The target is acyl carrier protein from Buchnera aphidicola subsp. Baizongia pistaciae: MQNIEKKIKKIIAQQLGLIEQKITNESLLVEDLNADSLDIVELIMAFEEEFNIEITDEEAENLTSVQSIFDIIKKYVF

The starting binder is a nanobody, numbered sequentially along its chain: QVQLVESGGGLVQAGGSLRLSCAASGSGVGSFNRGWYRQAPGKQRELVAAIFVSGFEAYADSVKGRFTISRDNAKNTVYLQMNSLKPGDTAVYYCNLFQNRKGDREEYWGQGTQVTVSS

Predicted starting complex, target first:
């Protein structure tokens, strides 16, 4: 669903202080978007609240790109 | 202990409208996301629309702009307003409660309501 992906990008932009249009599915959280470990924890908490999910520690370790976030959220929603 | 009752399905001409309702009862139902899914004969069940506890609404691309999900928290009821109906919208529509906790998906399904759109 396209509007879920847009919402995820909006959350990333808000949390990291970025322009939403510069975020792509292929963007790497650390290398491209300059997220640190605290940013990643805060992103996870924001997604858990927005989508009413609880992300496992194993899934959190695999959050490297915007696409990986989409894949996790889609798994729990769909 | 959780029960879902769908209503509002039926036969309608193309271009027409229907409003589906799904009343939820049981302990803790307010903590679940709400969804409408549909399944046409010979096809896989697909998400039509969802409304999350946060209030965020998601729609399948095929229904965006025509269908609207809404809720009445006091009645534990979710609605699907379906406008500009097409024959391709013909399906059994299912109400669903869902949430995920530490990789565990918890969900409940209604029995479904038939929507038939004639040309």
């Amino acid at each position: 669903m396209q509007n879920i992906e847009k919402k995820i990008k909006k959350i990333i932009a808000q949390q990291l202080g970025l322009i939403e249009q510069k975020i792509t599915n292929e963007s790497l959280l650390v290398e491209d978007l300059n997220a640190d470990s605290l940013d990643i924890v805060e992103l996870i908490m924001a997604f858990e609240e927005e989508f009413n999910i609880e992300i496992t520690d194993e899934e959190a370790e695999n959050l490297t790109s915007v696409q990986s976030i989409f894949d996790i959220i889609k798994k729990y929603v769909f | 202990q959780v029960q879902l009752v769908e209503s509002g399905g039926g036969l309608v001409q193309a271009g027409g409208s229907l409003r589906l309702s799904c009343a939820a009862s049981g302990s803790g139902v307010g903590s679940f996301n709400r969804g409408w899914y549909r399944q046409a004969p010979g096809k896989q069940r697909e998400l039509v629309a969802a409304i999350f506890v946060s209030g965020f609404e998601a729609y399948a691309d095929s229904v965006k702009g025509r269908f609207t999900i809404s809720r009445d928290n006091a009645k534990n009821t979710v609605y699907l307003q379906m406008n500009s109906l097409k024959p391709g919208d013909t399906a059994v529509y299912y109400c669903n409660l869902f949430q995920n906790r530490k990789g565990d998906r918890e969900e409940y399904w209604g029995q479904g309501t038939q929507v038939t759109v004639s040309s």

Every structure and binding outcome here is computed; none is measured.

What happens to binding if we replace the binder's Phe52, in CDR2, with Tyr? It is predicted to weaken. Phe52 rests against target Phe51 and Val77, whereas the variant cannot be placed reliably. This greasy patch may have no room or partner for a hydroxyl. The starting design remains the reference, the best so far.

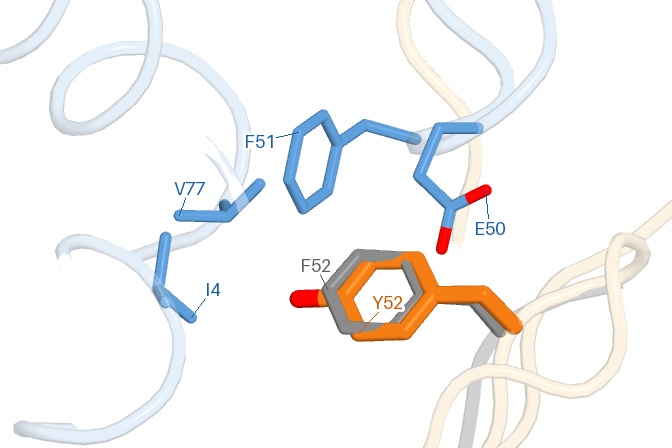
Phe52 to Tyr near target Phe51 and Val77, with the old side chain gray, the new one orange and the target blue. Each close-up shows one of several predicted models, with close polar atoms joined by dashes; some don't hold up in repeat predictions, and the text doesn't count them.

Do Phe98 to Met and Asn100 to Trp, both in CDR3, make a stronger binder, a weaker one, or neither? A stronger one, by prediction. Met98 settles against target Val77, which Phe only grazed. Trp100 touches target Tyr76 but loses Asn's hydrogen bonds to the Glu54 and Tyr76 backbones. This design becomes the reference.

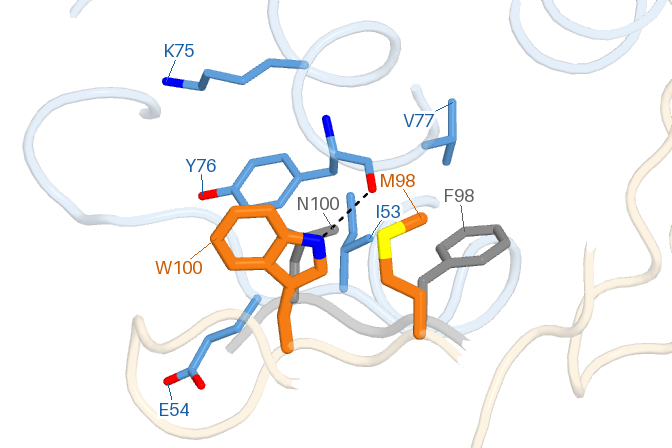
Phe98 to Met and Asn100 to Trp near target Glu54, Tyr76 and Val77.

Could returning Trp100 to Asn weaken the interaction? Unlikely; predicted binding strengthens greatly. Asn100 recovers both hydrogen bonds, and the binder's Lys102 and Arg105 gain bonds to the target backbone. This new reference differs from the start only by Met98, which therefore earns the credit.

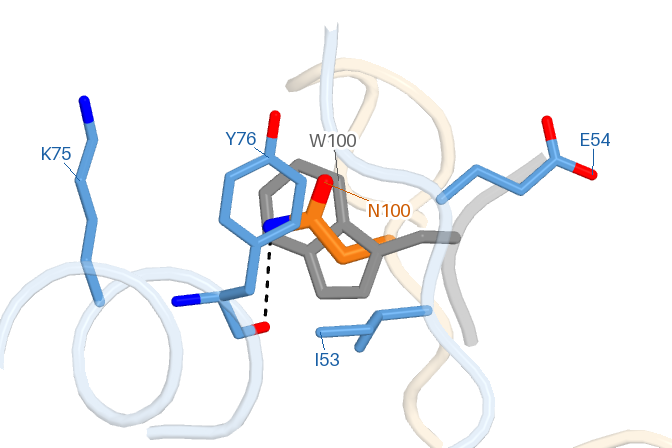
Trp100 to Asn near target Glu54 and Tyr76.

Which binds more tightly, the reference or a design with Ser54 to Lys in CDR2 plus Lys102 to His and Arg105 to Leu in CDR3? The reference, in the prediction. Lys54 trades contact with target Glu50 for a salt bridge to Glu49, and His102 adds a hydrogen bond to target Glu54. Leu105, however, cannot make Arg's bonds to the backbone of target Tyr76 and Phe78, a plausible cost.

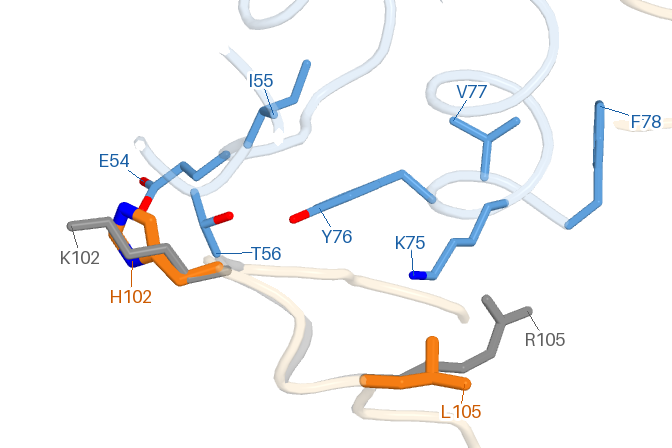
Lys102 to His and Arg105 to Leu near target Glu54, Tyr76 and Phe78.

What follows from Ser31 to Asp in CDR1, Phe56 to Tyr in CDR2 and Asn100 to Leu? Predicted binding falls sharply, with no dependable placement. In the reference, Ser31's backbone bonds to target Asn52, Phe56 lies against target Ile4, Lys7 and Phe51, and Asn100 bonds to target Glu54 and Tyr76. Losing Asn's polar side chain may matter, but no replacement is isolated.

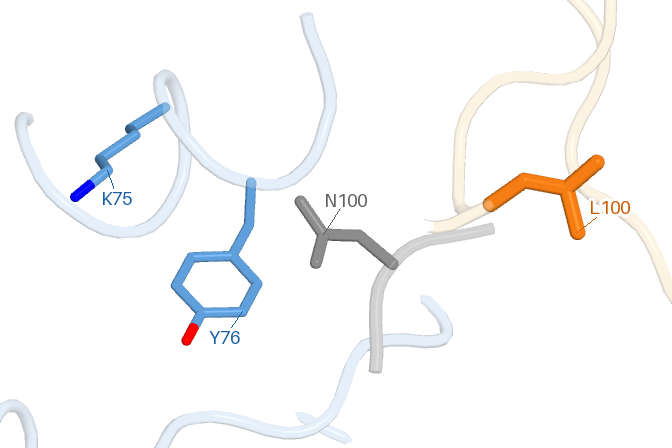
Asn100 to Leu, overlaid on the reference pose, near target Lys75 and Tyr76.

Where do Phe32 to Tyr in CDR1 and Gly103 to Val in CDR3 belong: stronger, weaker or unchanged? Much weaker, as modelled. Either ring at 32 only brushes target Asn52. Val103 makes no lasting contact, while the binder's Asn100 loses target Tyr76 and Lys102 loses its backbone bond to target Glu54. The loop may need glycine's flexibility.

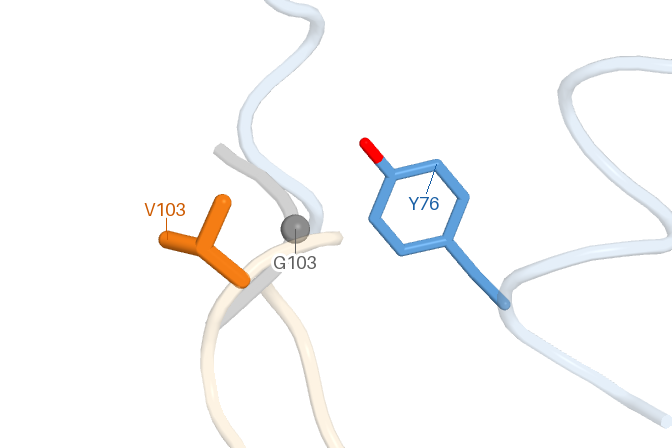
Gly103 to Val near target Tyr76.

Could Ser31 to Ala, Phe52 to Leu and CDR3's Arg101 to Gln loosen binding? Yes, the predicted loss is large. Ala31 keeps the backbone bond to target Asn52, and Gln101 stays against target Glu54. Leu52 retains target Phe51 and Val77 but misses Phe78, so it may underfill the patch.

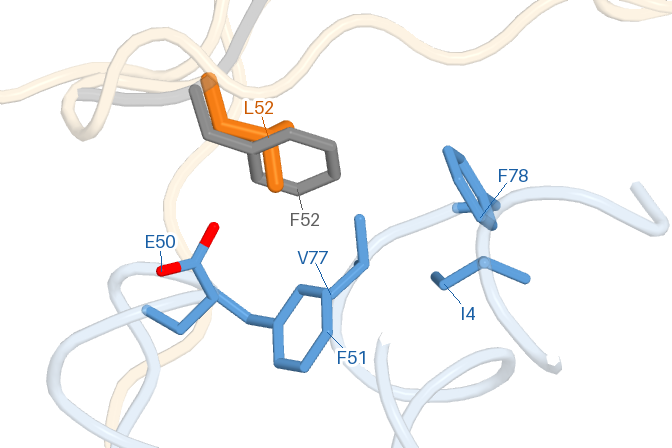
Phe52 to Leu near target Phe51, Val77 and Phe78.

Compare Ser54 to Lys alone with the reference: which holds the target better? Neither; the predictions look equivalent, and the reference stays. The salt bridge to target Glu49 seems only to offset the lost backbone bond and packing at Glu50. This points to His102 or Leu105 for the earlier decline.

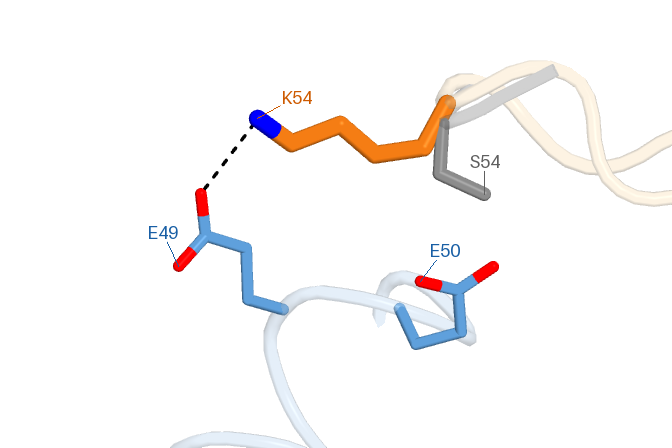
Ser54 to Lys near target Glu49 and Glu50.

How does binding respond to Phe32 to Tyr, Met98 to Phe and CDR3's Glu106 to Arg? It is predicted to drop steeply. Tyr32 still skims target Asn52, and neither residue at 106 holds a contact. Phe98 gives up Met's fit against target Val77, consistent with the starting design's lower standing.

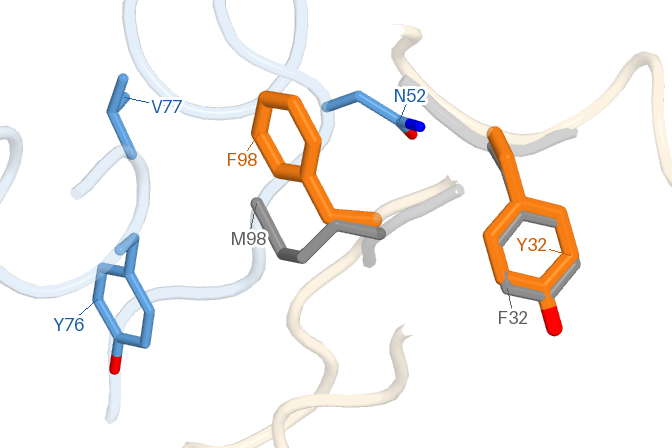
Met98 to Phe and Phe32 to Tyr near target Asn52, Tyr76 and Val77.

Is Met98 to Val a gain, a loss or neutral? A large predicted loss. Val only grazes target Tyr76 and Val77. Being hydrophobic is apparently not enough: Val seems too short, and Phe the wrong shape.

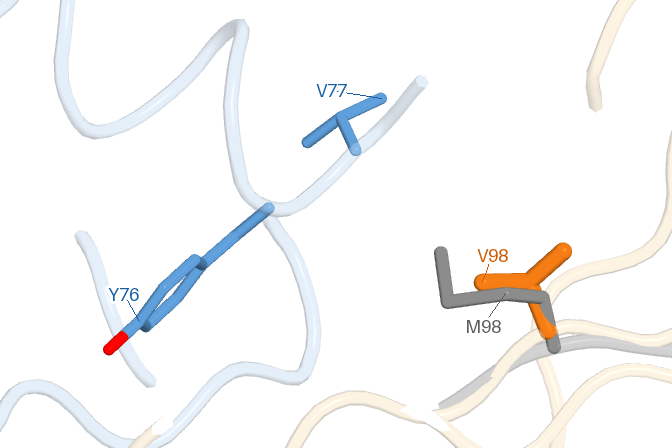
Met98 to Val near target Tyr76 and Val77.

Might Ser31 to Asn, Phe56 to Tyr and Lys102 to Tyr weaken the interaction? Yes, greatly, the prediction says. Asn31 keeps its bond to target Asn52. Tyr56 bonds to the target's Asn3 backbone but leaves Ile4, while Tyr102 adds contacts with target Glu54 and Ile55. The binder's Asn33 loses target Asn52, and Arg105 loses target Tyr76. These losses may outweigh the additions.

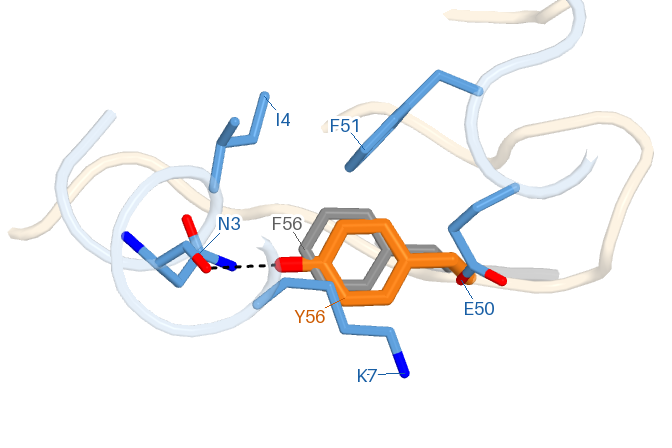
Phe56 to Tyr near target Asn3, Ile4, Lys7 and Phe51.

Which binds better, the reference or a design with Phe32 to Tyr, Met98 to Leu and Arg101 to Ile? The variant is predicted to, and all three replacements carry forward. Leu98 keeps the fit against target Val77, Ile101 lies against target Glu54 as Arg did, and Tyr32 stays marginal. The binder's framework Asp61 gains a bond to the target's Gln2 backbone, though Asn33 loses target Asn52. These contacts do not single out a cause.

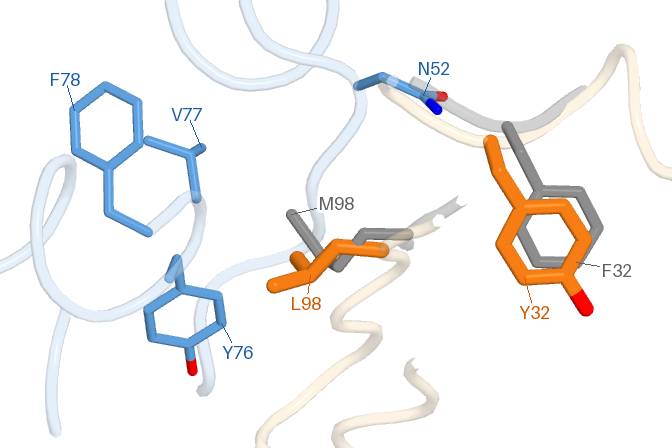
Met98 to Leu and Phe32 to Tyr near target Asn52 and Val77.

What happens with Asn100 to Ser? Predicted binding becomes far weaker. Local contacts do not explain it, since Ser keeps Asn's and adds a bond to the target's Tyr76 backbone. Farther away, the binder's Phe52, Tyr59 and Asp61 lose target Phe78, Asn3 and Gln2 respectively, suggesting a shifted fit.

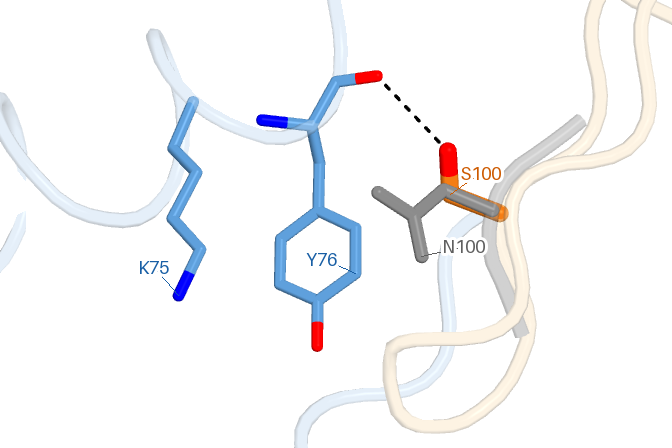
Asn100 to Ser near target Lys75 and Tyr76.

Does Ala50 to Tyr, in CDR2, count as stronger, weaker or the same? Far weaker, by computation. Ala lightly touches target Phe78, but Tyr finds no stable contact. The binder's Phe52 also loses target Phe78, and Asp61 loses target Gln2, perhaps through crowding.

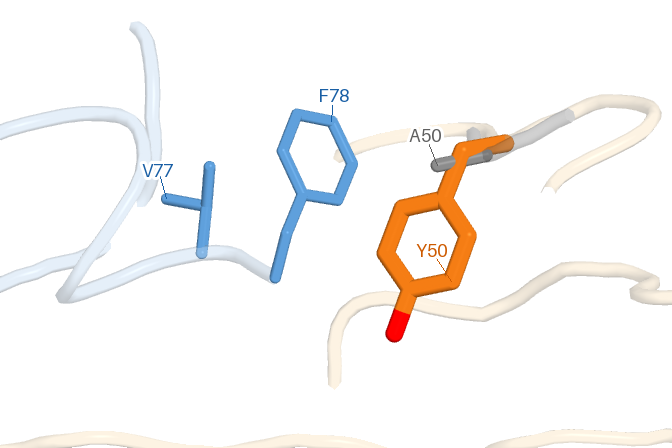
Ala50 to Tyr near target Val77 and Phe78.

Could Glu57 to Thr and Ala58 to Asp in CDR2, with Leu98 to Phe, hurt binding? Yes, the modelled loss is severe. Asp58, unlike Ala, bonds to the backbone of target Asn3 and Ile4, but the binder's positions 57, 59 and 61 lose their bonds to that stretch. Phe98 again fails to settle against target Val77.

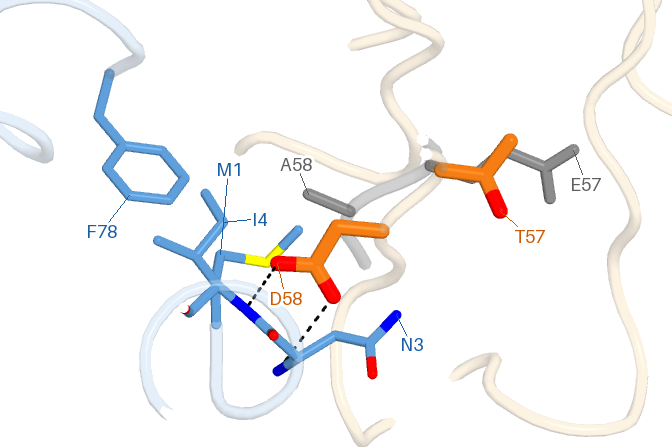
Glu57 to Thr and Ala58 to Asp near target Met1, Asn3 and Ile4.

Set Phe56 to Tyr with Asn100 to Met against the reference: which binds more tightly? The reference, by a wide predicted margin. Phe56 covers target Asn3, Ile4, Lys7 and Phe51, and Asn100 engages target Glu54 and Tyr76. The variant has no trustworthy pose, so either replacement could be responsible.

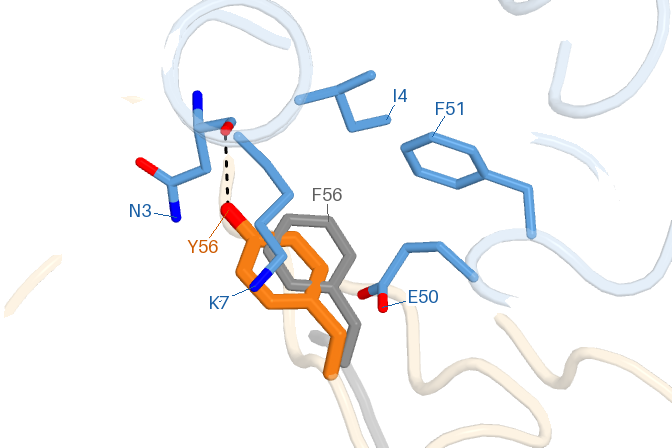
Phe56 to Tyr near target Asn3, Ile4, Lys7 and Phe51.

What comes of Arg34 to Thr in CDR1, Ala58 to Asp and CDR3's Asp104 to Asn? Binding is expected to weaken. Positions 34 and 104 hold no contact before or after. Asp58 bonds to the target's Ile4 backbone while the binder's Tyr59 and Asp61 again lose their bonds, so it may displace the target's N-terminus.

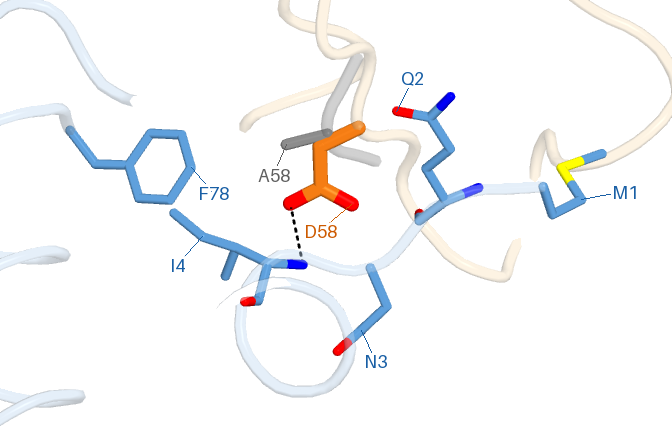
Ala58 to Asp near target Gln2, Asn3 and Ile4.

Do CDR1's Asn33 to Leu and Gly103 to Ser strengthen binding, weaken it or leave it alone? They weaken it greatly in the prediction, and the pose becomes uncertain. Leu cannot supply Asn33's side-chain bond to the target's Phe51 backbone. Ser may strain the loop where Gly103's backbone bonds to target Tyr76. Neither effect is isolated.

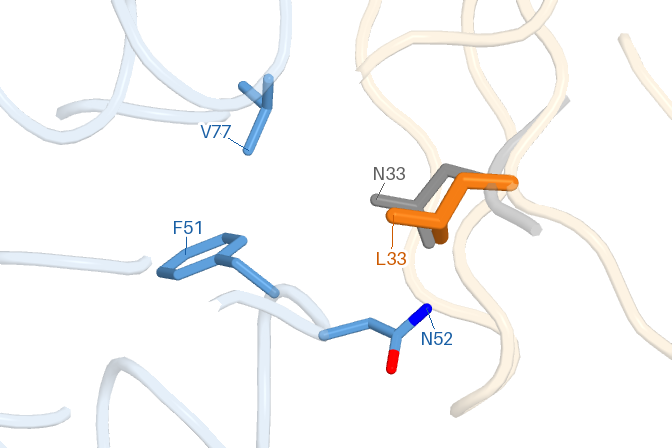
Asn33 to Leu, overlaid on the reference pose, near target Phe51 and Asn52.

The best design carries Phe32 to Tyr, Phe98 to Leu and Arg101 to Ile, and is predicted to bind far better than the start: QVQLVESGGGLVQAGGSLRLSCAASGSGVGSYNRGWYRQAPGKQRELVAAIFVSGFEAYADSVKGRFTISRDNAKNTVYLQMNSLKPGDTAVYYCNLLQNIKGDREEYWGQGTQVTVSS

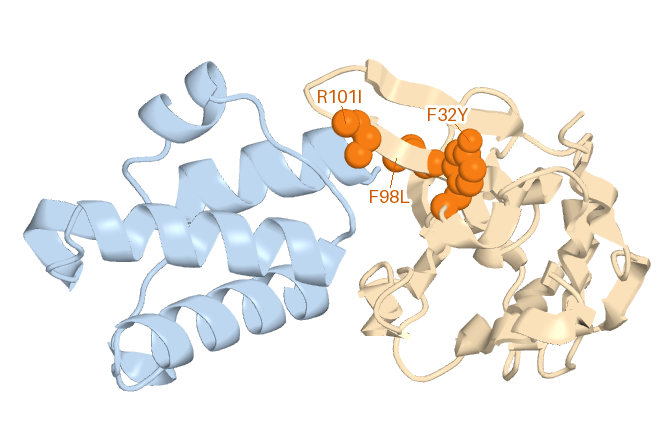
The whole final complex, with the target pale blue, the binder pale orange and side chains that differ from the start as orange spheres.

Against this target, the predictions favor well-fitted hydrophobic side chains surrounded by backbone hydrogen bonds. The binder's position 98 wants Met or Leu against target Val77, rather than Val or Phe. Phe52 suits target Phe51, Val77 and Phe78, and Ala50 beside it does better than bulky Tyr. Phe56 suits target Ile4, Lys7 and Phe51, although Tyr there is tried only with other replacements.

Among the polar contacts, the predictions favor the binder's Asn100 beside target Glu54 and Tyr76, over both Trp and Ser. Designs with several replacements also suggest keeping Asn33, Gly103 and Arg105 for their bonds to the target, and Ala58 so that Glu57, Tyr59 and Asp61 can hold its N-terminus. Position 54 accepts Ser or Lys. Avoid an extra hydroxyl at 52, and avoid buying a new contact at the expense of existing ones.